# Editing a minibinder against a nuclear transport factor 2 family protein

The target is a nuclear transport factor 2 family protein from Alphaproteobacteria.

Target sequence: MSNTDPLPALTTLLRNSLGDLLDPADSFPEMCAEDVVFEAPYAPAGSNFLKGRTAVADYLPVVREHYDIQELVETALYRTTDPEVVILEFETRNSTGRKTGLPYDQRYINVIRVRNGKIVDYRDYWNPVVALSAVGGTDGMPDAVKGRTA

Starting binder sequence: SGKEDRDRLRKWNPGMTDPQLDAQIDANTAVLAYAKARRKHEDAGGKDPKTKAEVDAAEAKARTALEAWVKVNPEFSDLSFKELVFLFLLSFQ

Predicted structure:
Amino acid sequence: MSNTDPLPALTTLLRNSLGDLLDPADSFPEMCAEDVVFEAPYAPAGSNFLKGRTAVADYLPVVREHYDIQELVETALYRTTDPEVVILEFETRNSTGRKTGLPYDQRYINVIRVRNGKIVDYRDYWNPVVALSAVGGTDGMPDAVKGRTA
Amino acid sequence: SGKEDRDRLRKWNPGMTDPQLDAQIDANTAVLAYAKARRKHEDAGGKDPKTKAEVDAAEAKARTALEAWVKVNPEFSDLSFKELVFLFLLSFQ
Repeated sequence: MSNTDPLPALTTLLRNSLGDLLDPADSFPEMCAEDVVFEAPYAPAGSNFLKGRTAVADYLPVVREHYDIQELVETALYRTTDPEVVILEFETRNSTGRKTGLPYDQRYINVIRVRNGKIVDYRDYWNPVVALSAVGGTDGMPDAVKGRTA
Repeated sequence: SGKEDRDRLRKWNPGMTDPQLDAQIDANTAVLAYAKARRKHEDAGGKDPKTKAEVDAAEAKARTALEAWVKVNPEFSDLSFKELVFLFLLSFQ
């Protein structure tokens, strides 16, 4: 087991769910092509993206710093008419905000393009209210982020 | 390219102006670099002057980028630097 993998639950999930689509890999960045694009359309500061395996690798420790993700469990896998593209639904189990101990009960939909054994595009949909709640809620955030100004 | 990056974000944010898109990209880049510099400094024991200088430089760039971002997103003007860094660091799950 690699002790340098910041998010082993994701590594395990993707190995199991994507199977032979992926070359063997010990971490999510290793599953990615050098020029991968990772998108987060519902990020709380507005949609964002990372370009490149290095940027993905640099970001994973940030996720570990804030969340203790113990398990990720596939809830659905959809094969599309494009053989490179799959849609994966999954959710956390037994996971918490790392500093708070509050539950992190997140559900994800990921749209994943795999080419030649590597992930080339990864679009990650998740609920930002759930993510913020697990790390201390929204009480200190501006009303626009909380959705209360109306 | 700059245009390619803006087009990528505009797909999910059709109402954002080019200045808002550019500020978003710049803030994400600067905040991630700041988080990386802080981690390197902590891994070095938190007392290495070289890594401290890297943290200070990355912090200055992040402050500049976040100030520019707030100018074009004024609804976030009440957040402190620390709160803005935190908000941006939760961009990917």

All structures and binding outcomes here are computed predictions, not laboratory measurements.

## Trial 1

How does p.Asn28Gln + p.Phe88Leu affect complex formation relative to the template (the best design so far, here the starting binder)?

Prediction: Complex formation is disfavoured, so neither edit is kept.

In binder helix 2, Gln28 still touches target Asn48 and adds a hydrogen bond to it. In helix 4, Leu88 meets target Ala45, as the phenylalanine does. These contacts do not explain the decline.

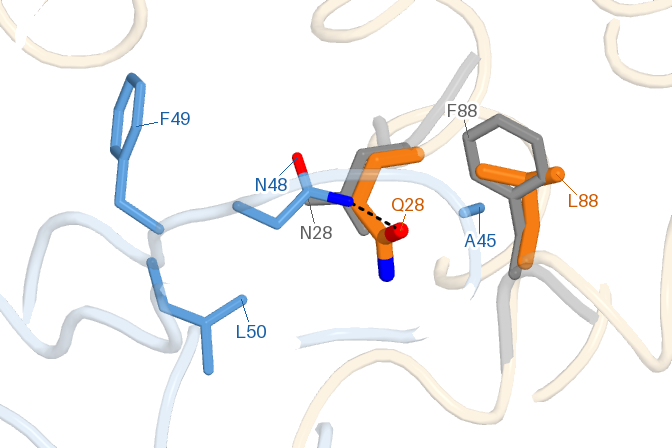
Close-up of p.Asn28Gln + p.Phe88Leu, with old side chains gray, new ones orange and target Ala45, Asn48, Phe49 and Leu50 blue. Each close-up shows one of several predicted models, with close polar atoms joined by dashes; only those that persist from model to model count as bonds in the text.

## Trial 2

Is binding better after p.Arg39Met + p.Gln93Phe, or not?

Prediction: Not better; it is about the same, and the template stays.

Binder Met39 in helix 2 retains contact with target Pro61. At the binder's C-terminus, Phe93 leaves target Tyr67, Trp126 and Ala131 for the hydrophobic Leu7, Leu10, Phe38 and Val63, while its backbone hydrogen-bonds to Tyr104 and Asp124. Binder Ser91 loses its backbone hydrogen bond to target Tyr59, so gains and losses may cancel.

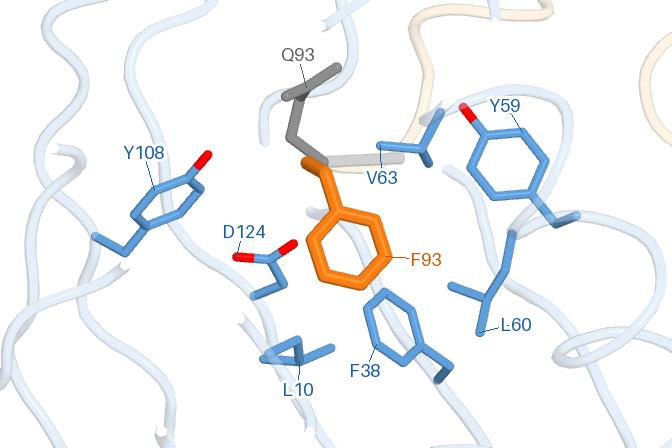
The p.Gln93Phe edit among target residues including Leu10, Phe38, Val63 and Asp124.

## Trial 3

Does binding rise after p.Phe92Val + p.Gln93Lys?

Prediction: No, it falls, and both edits are dropped.

In the binder's tail, Phe92 nestles among target Phe38, Ala40, Asn48, Phe49, Leu50 and Tyr59. Valine reaches only Phe38, Leu50 and Tyr59, and loses the backbone hydrogen bond to Tyr59. Binder Lys93 lacks glutamine's hydrogen bond to target Tyr104 and brings a charge among aromatic rings. Either change could be costly.

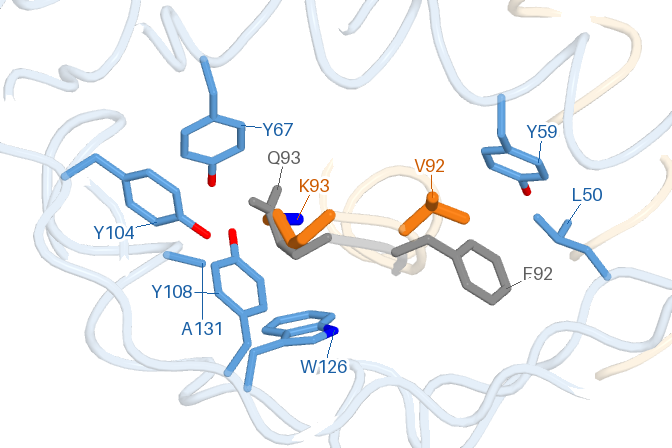
The p.Phe92Val + p.Gln93Lys edits near target Leu50, Tyr59, Tyr67, Tyr104 and Trp126.

## Trial 4

Is binding increased, decreased or unchanged by p.Leu9Thr + p.Phe92Ile?

Prediction: Decreased. The template stands.

Binder Leu9 in helix 1 rests against target Asn48 and Phe49, whereas threonine only grazes Ser47 and Phe49. Binder Ile92 gives up the same contacts as valine. This suggests that hydrophobicity alone cannot replace the broad aromatic ring, although neither trial isolates position 92.

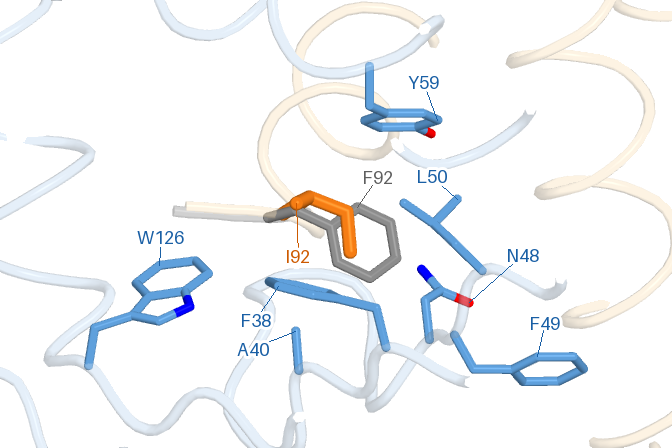
The p.Phe92Ile edit with target Phe38, Ala40, Phe49, Leu50 and Tyr59.

## Trial 5

Does the p.Leu90Ile + p.Gln93Phe variant bind the target less or more avidly than the template?

Prediction: More avidly. It becomes the template.

At the end of binder helix 4, Ile90 keeps target His66 and exchanges Tyr67 for Pro44 and Leu132. Binder Phe93 settles among target Leu7, Val63, Ile69 and Tyr108, its backbone hydrogen-bonded to Tyr104. These largely nonpolar surroundings plausibly suit both side chains, outweighing the hydrogen bonds lost by binder Ser91. Since Phe93 only ties when paired with Met39, its effect may depend on the accompanying edit.

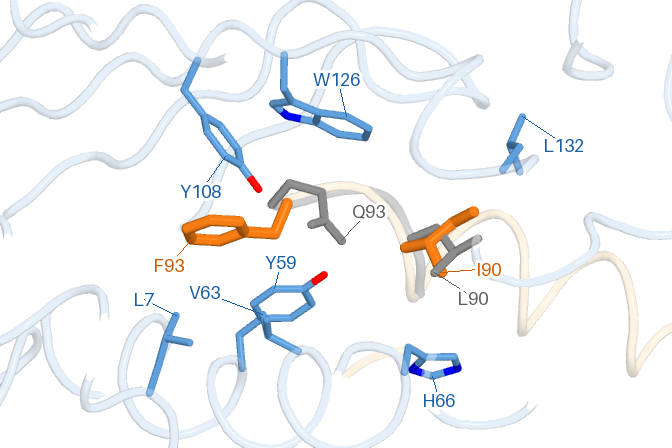
The p.Leu90Ile + p.Gln93Phe edits with target Leu7, Val63, His66, Tyr108 and Leu132.

## Trial 6

True or false: the p.Arg8Glu + p.Phe88Leu variant would outperform the template in binding?

Prediction: False, it would underperform, and it is set aside.

In binder helix 1, Glu8 forms a salt bridge with target Lys51 but gives up arginine's packing against Val37 and Phe49. Binder Asp5 loses its own bridge to that lysine, so the new pairing may merely replace an old one. Binder Leu88 slips off target Ala45 and only brushes Asn48.

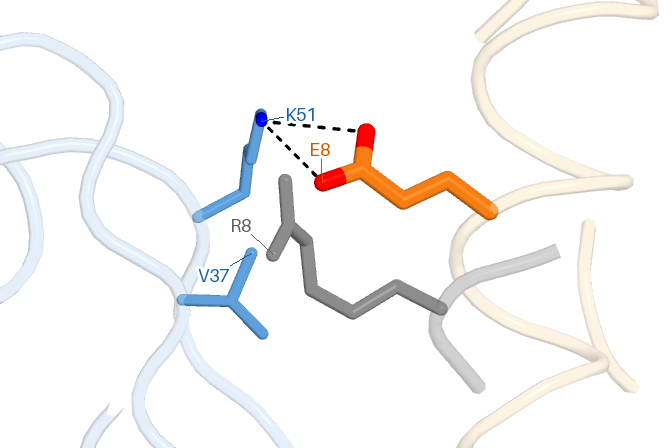
The p.Arg8Glu edit beside target Val37 and Lys51, with the old binder overlaid on the new pose.

## Trial 7

What does p.Trp12Val + p.Ala35Thr do to complex formation?

Prediction: Complex formation is disfavoured, leaving the template as it is.

Binder Trp12 in helix 1 spans target Pro41, Ser47 and Arg123, while the small valine reaches only Pro41. Binder position 35 in helix 2 hardly meets target Val62 with either side chain, making lost reach at position 12 the likelier cause.

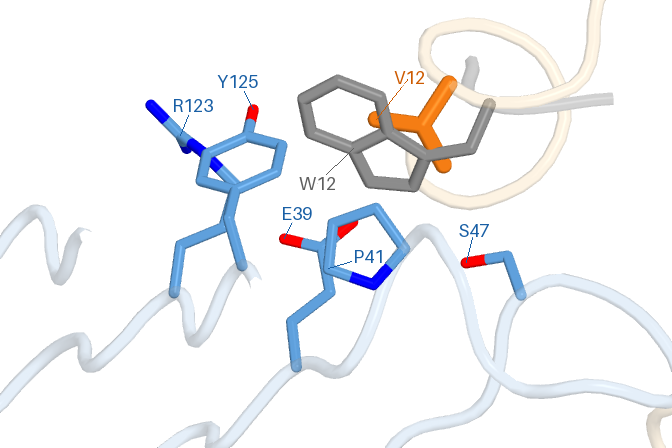
The p.Trp12Val edit with target Glu39, Pro41, Ser47, Arg123 and Tyr125.

## Trial 8

Is binding better with p.Trp12Arg + p.Gln24Asn, or not?

Prediction: Better, yes. Both edits join the template.

Binder Arg12 forms salt bridges with target Glu39 and Asp121, which probably offset its closeness to the positive Arg123. In helix 2, binder Gln24 hydrogen-bonds to the target backbone from Ala45 to Ser47. The shorter Asn24 instead lies against target Asn48 and Phe49, bonding to the former and to the latter's backbone. Either edit, or both, may supply the gain.

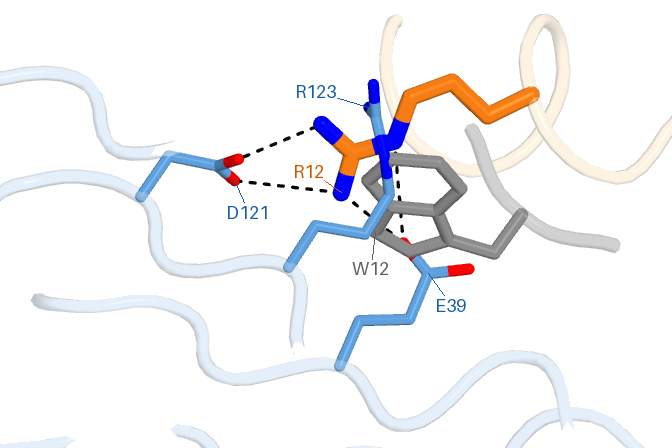
The p.Trp12Arg edit beside target Glu39, Asp121 and Arg123, with the old binder overlaid on the new pose.

## Trial 9

Does binding rise with p.Asn13Gln + p.Ser91Val?

Prediction: No, it falls steeply, and the template is retained.

In the loop after helix 1, binder Asn13 hydrogen-bonds to target Glu39 and Ser47; the longer glutamine merely touches Ser47. In the tail, binder Val91 meets target Pro44 and Trp126 but has no hydroxyl to reproduce serine's bond to Asn48. Both sites seem to suit short polar side chains.

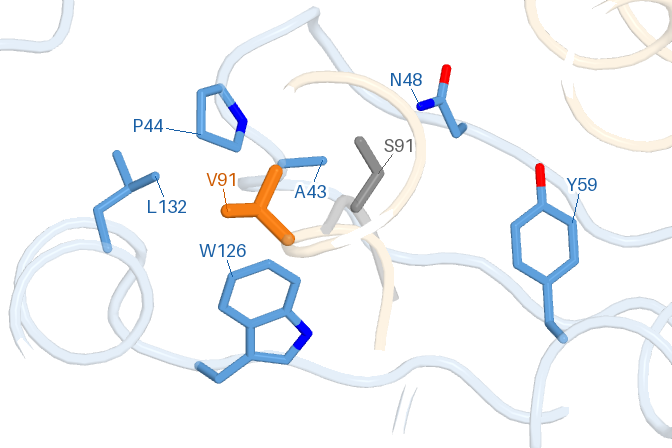
The p.Ser91Val edit with target Pro44, Asn48, Tyr59 and Trp126.

## Trial 10

Does p.Gly2Trp + p.Leu21Ile leave binding increased, decreased or unchanged?

Prediction: Increased. The template takes both edits.

Binder Gly2 in helix 1 has no lasting target contact, whereas tryptophan lies against target Lys51. In helix 2, binder Ile21 keeps leucine's contact with target Phe49, and binder Ile25 now touches that ring too. The added packing may explain the gain, though each edit's share is unknown.

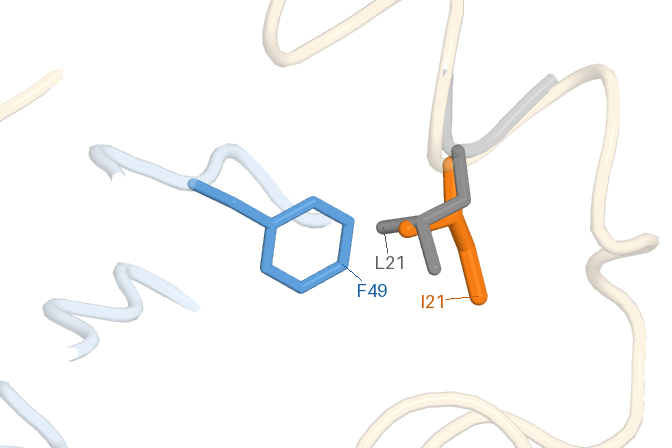
The p.Leu21Ile edit beside target Phe49.

## Trial 11

Would the p.Asn13Arg + p.Asn24Lys variant bind less or more avidly than the template?

Prediction: Far less avidly, so it is not kept.

Binder Arg13 makes a salt bridge with target Glu39 and still bonds to Ser47. Binder Lys24 turns to the target backbone from Ala45 to Ser47, abandoning the hydrogen bonds to Asn48 and Phe49. Binder Ile21 also parts from target Phe49. The new bridge apparently cannot make up for this rearrangement.

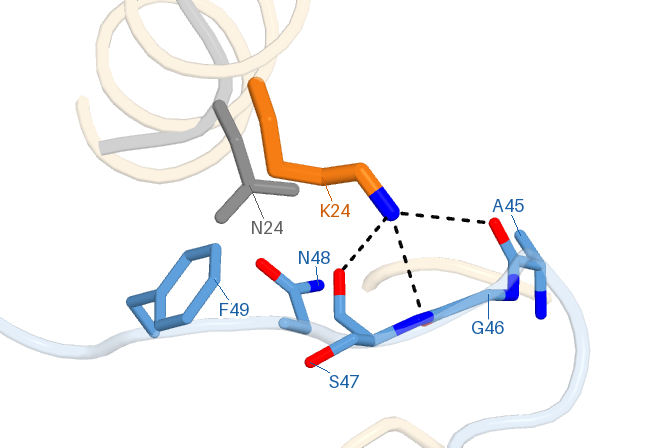
The p.Asn24Lys edit along target residues Ala45 to Phe49.

## Trial 12

True or false: the p.Leu9Arg + p.Ile21Arg variant would bind better than the template?

Prediction: False, it would bind worse. The template holds.

Binder Arg9 keeps target Val37 but leaves Phe49, and its salt bridge with Asp121 replaces the one from binder Arg8. Binder Arg21 still touches target Phe49. Charged side chains probably suit this hydrophobic surface less well than leucine and isoleucine do.

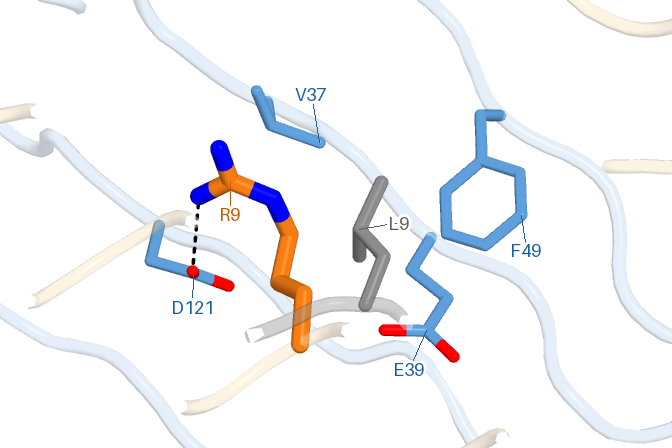
The p.Leu9Arg edit with target Val37, Glu39, Phe49 and Asp121.

## Trial 13

How does complex formation respond to p.Arg12Glu + p.Asn24Leu?

Prediction: It is strongly disfavoured, and neither edit carries forward.

Binder Glu12 pairs with target Arg123, but forfeits the bridges to Glu39 and Asp121 and puts a negative charge beside Glu39. Binder Leu24 still touches target Asn48 and Phe49, yet its side chain cannot hydrogen-bond. Charge repulsion and lost polar bonds may both contribute.

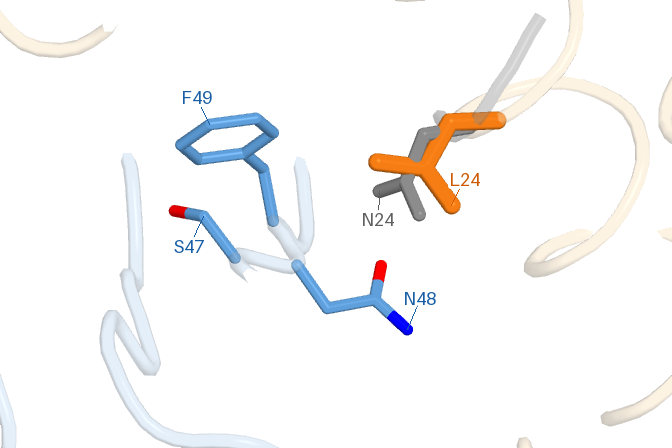
The p.Asn24Leu edit with target Ser47, Asn48 and Phe49.

## Trial 14

Does p.Arg12Tyr + p.Phe86Tyr make binding better, or not?

Prediction: It makes binding much worse. The template is unchanged.

Binder Tyr12 hydrogen-bonds to target Glu39 and touches Ser47 and Phe49, but a neutral ring cannot replace arginine's salt bridges. In helix 4, binder Tyr86 trades target Met141 for His66 and Val135. Lost charge pairing is a plausible cause, though the whole binder also shifts on the target, blurring each edit's role.

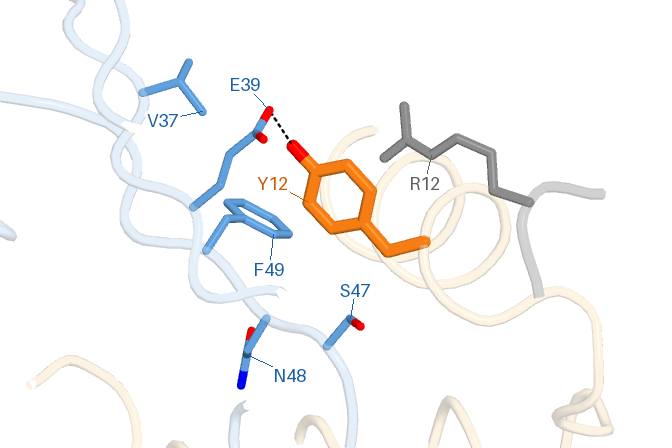
The p.Arg12Tyr edit near target Glu39, Ser47 and Phe49, with the old binder overlaid on the new pose.

## Trial 15

Will binding rise after p.Lys36Glu + p.Leu87Val?

Prediction: No, it drops sharply, and both edits are discarded.

Binder Lys36 in helix 2 forms a salt bridge with target Asp58; glutamate puts like charges together instead. In helix 4, binder Leu87 rests on target Ala45, while the shorter valine only skims Pro44, Ala45 and Met141. Repulsion and looser packing could both underlie the decline, which comes with a change in the binder's placement.

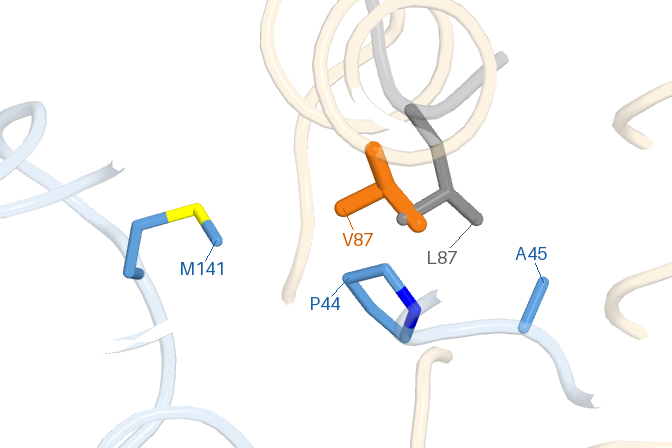
The p.Leu87Val edit with target Pro44, Ala45 and Met141.

## Trial 16

Is binding after p.Ile25Val + p.Glu75Asp increased, decreased or unchanged?

Prediction: Greatly decreased. The template remains.

Each edit removes just one carbon. Binder Ile25 in helix 2 touches target Phe49 and Lys51, but valine makes no consistent contact. Binder loop position 75 stays peripheral, brushing target Arg148 before and Pro142 and Ala144 after. Lost packing at position 25 seems the likelier cause, though it may not explain so large a drop.

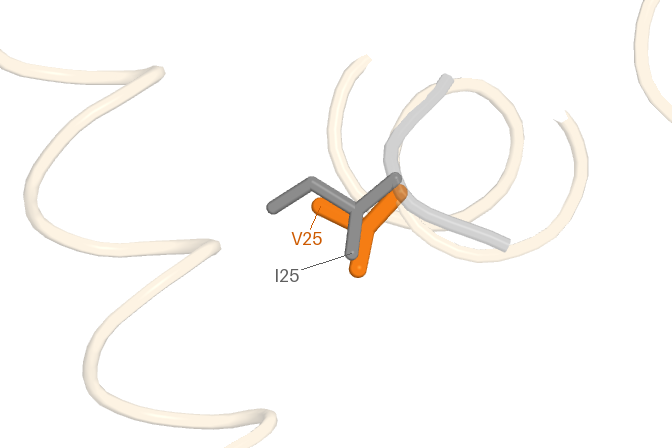
The p.Ile25Val edit, with the old binder overlaid on the new pose and no target residue near enough to draw.

## Trial 17

True or false: the p.Asn28Tyr + p.Glu83Met variant would surpass the template in binding?

Prediction: False, it would fall far short, and it is not adopted.

Binder Asn28 hydrogen-bonds to target Asn48 and the Phe49 backbone. Tyrosine loses those bonds and makes only glancing contact with Asn48, Leu50 and Tyr59. In helix 4, binder Met83 meets target Gly137 in place of Pro142. The binder repositions, perhaps because the bulky ring fits poorly where asparagine sits.

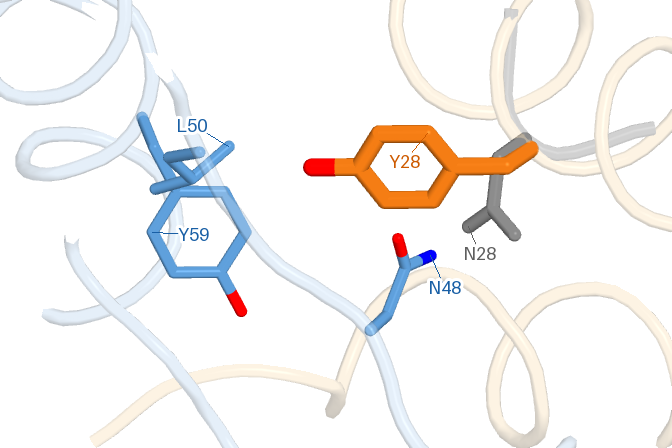
The p.Asn28Tyr edit near target Asn48, Leu50 and Tyr59, with the old binder overlaid on the new pose.

## The resulting design

The best design overall is the template from trial 10, carrying p.Gly2Trp + p.Trp12Arg + p.Leu21Ile + p.Gln24Asn + p.Leu90Ile + p.Gln93Phe. It is predicted to bind far better than the starting binder, and its interface is modelled with confidence.

Final binder sequence: SWKEDRDRLRKRNPGMTDPQIDANIDANTAVLAYAKARRKHEDAGGKDPKTKAEVDAAEAKARTALEAWVKVNPEFSDLSFKELVFLFLISFF

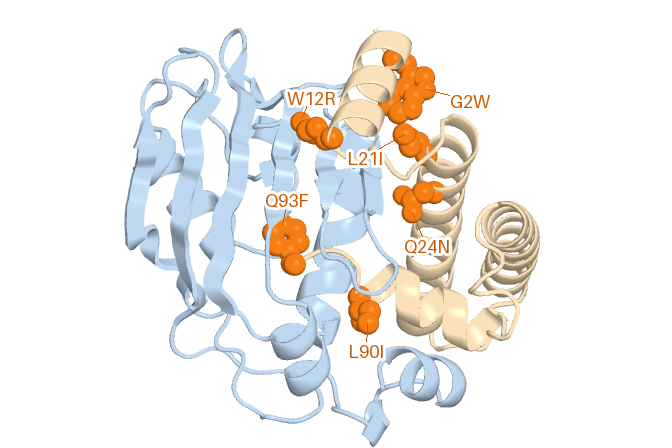
The whole final complex, with the target pale blue, the binder pale orange and side chains that differ from the start as orange spheres.

## What this target wants from a binder

Because the edits come in pairs, preferences at single positions are inferences.

Around target Phe49, the predictions favour hydrophobic cover from binder Leu9, Ile21 and Ile25, with Trp2 against nearby target Lys51. They also favour short hydrogen-bonding side chains: binder Asn24, Asn28 and Ser91 around target Asn48, and binder Asn13 at target Glu39 and Ser47.

At the binder's C-terminal end, they favour aromatic Phe92 and Phe93 in the hydrophobic site around target Phe38, supported by binder Leu87 and Ile90 against target Ala45, Pro44 and Leu132. The target's acidic residues are best met by positive charge, with binder Arg12 facing target Glu39 and Asp121, and binder Lys36 facing target Asp58.

The predictions argue against acidic residues at binder positions 8, 12 and 36, arginine at 9 and 21, smaller side chains at 25, 87 and 92, and longer or nonpolar replacements at 13, 24, 28 and 91. A new salt bridge offers little predicted benefit when it displaces an existing one or disturbs the packing around target Phe49.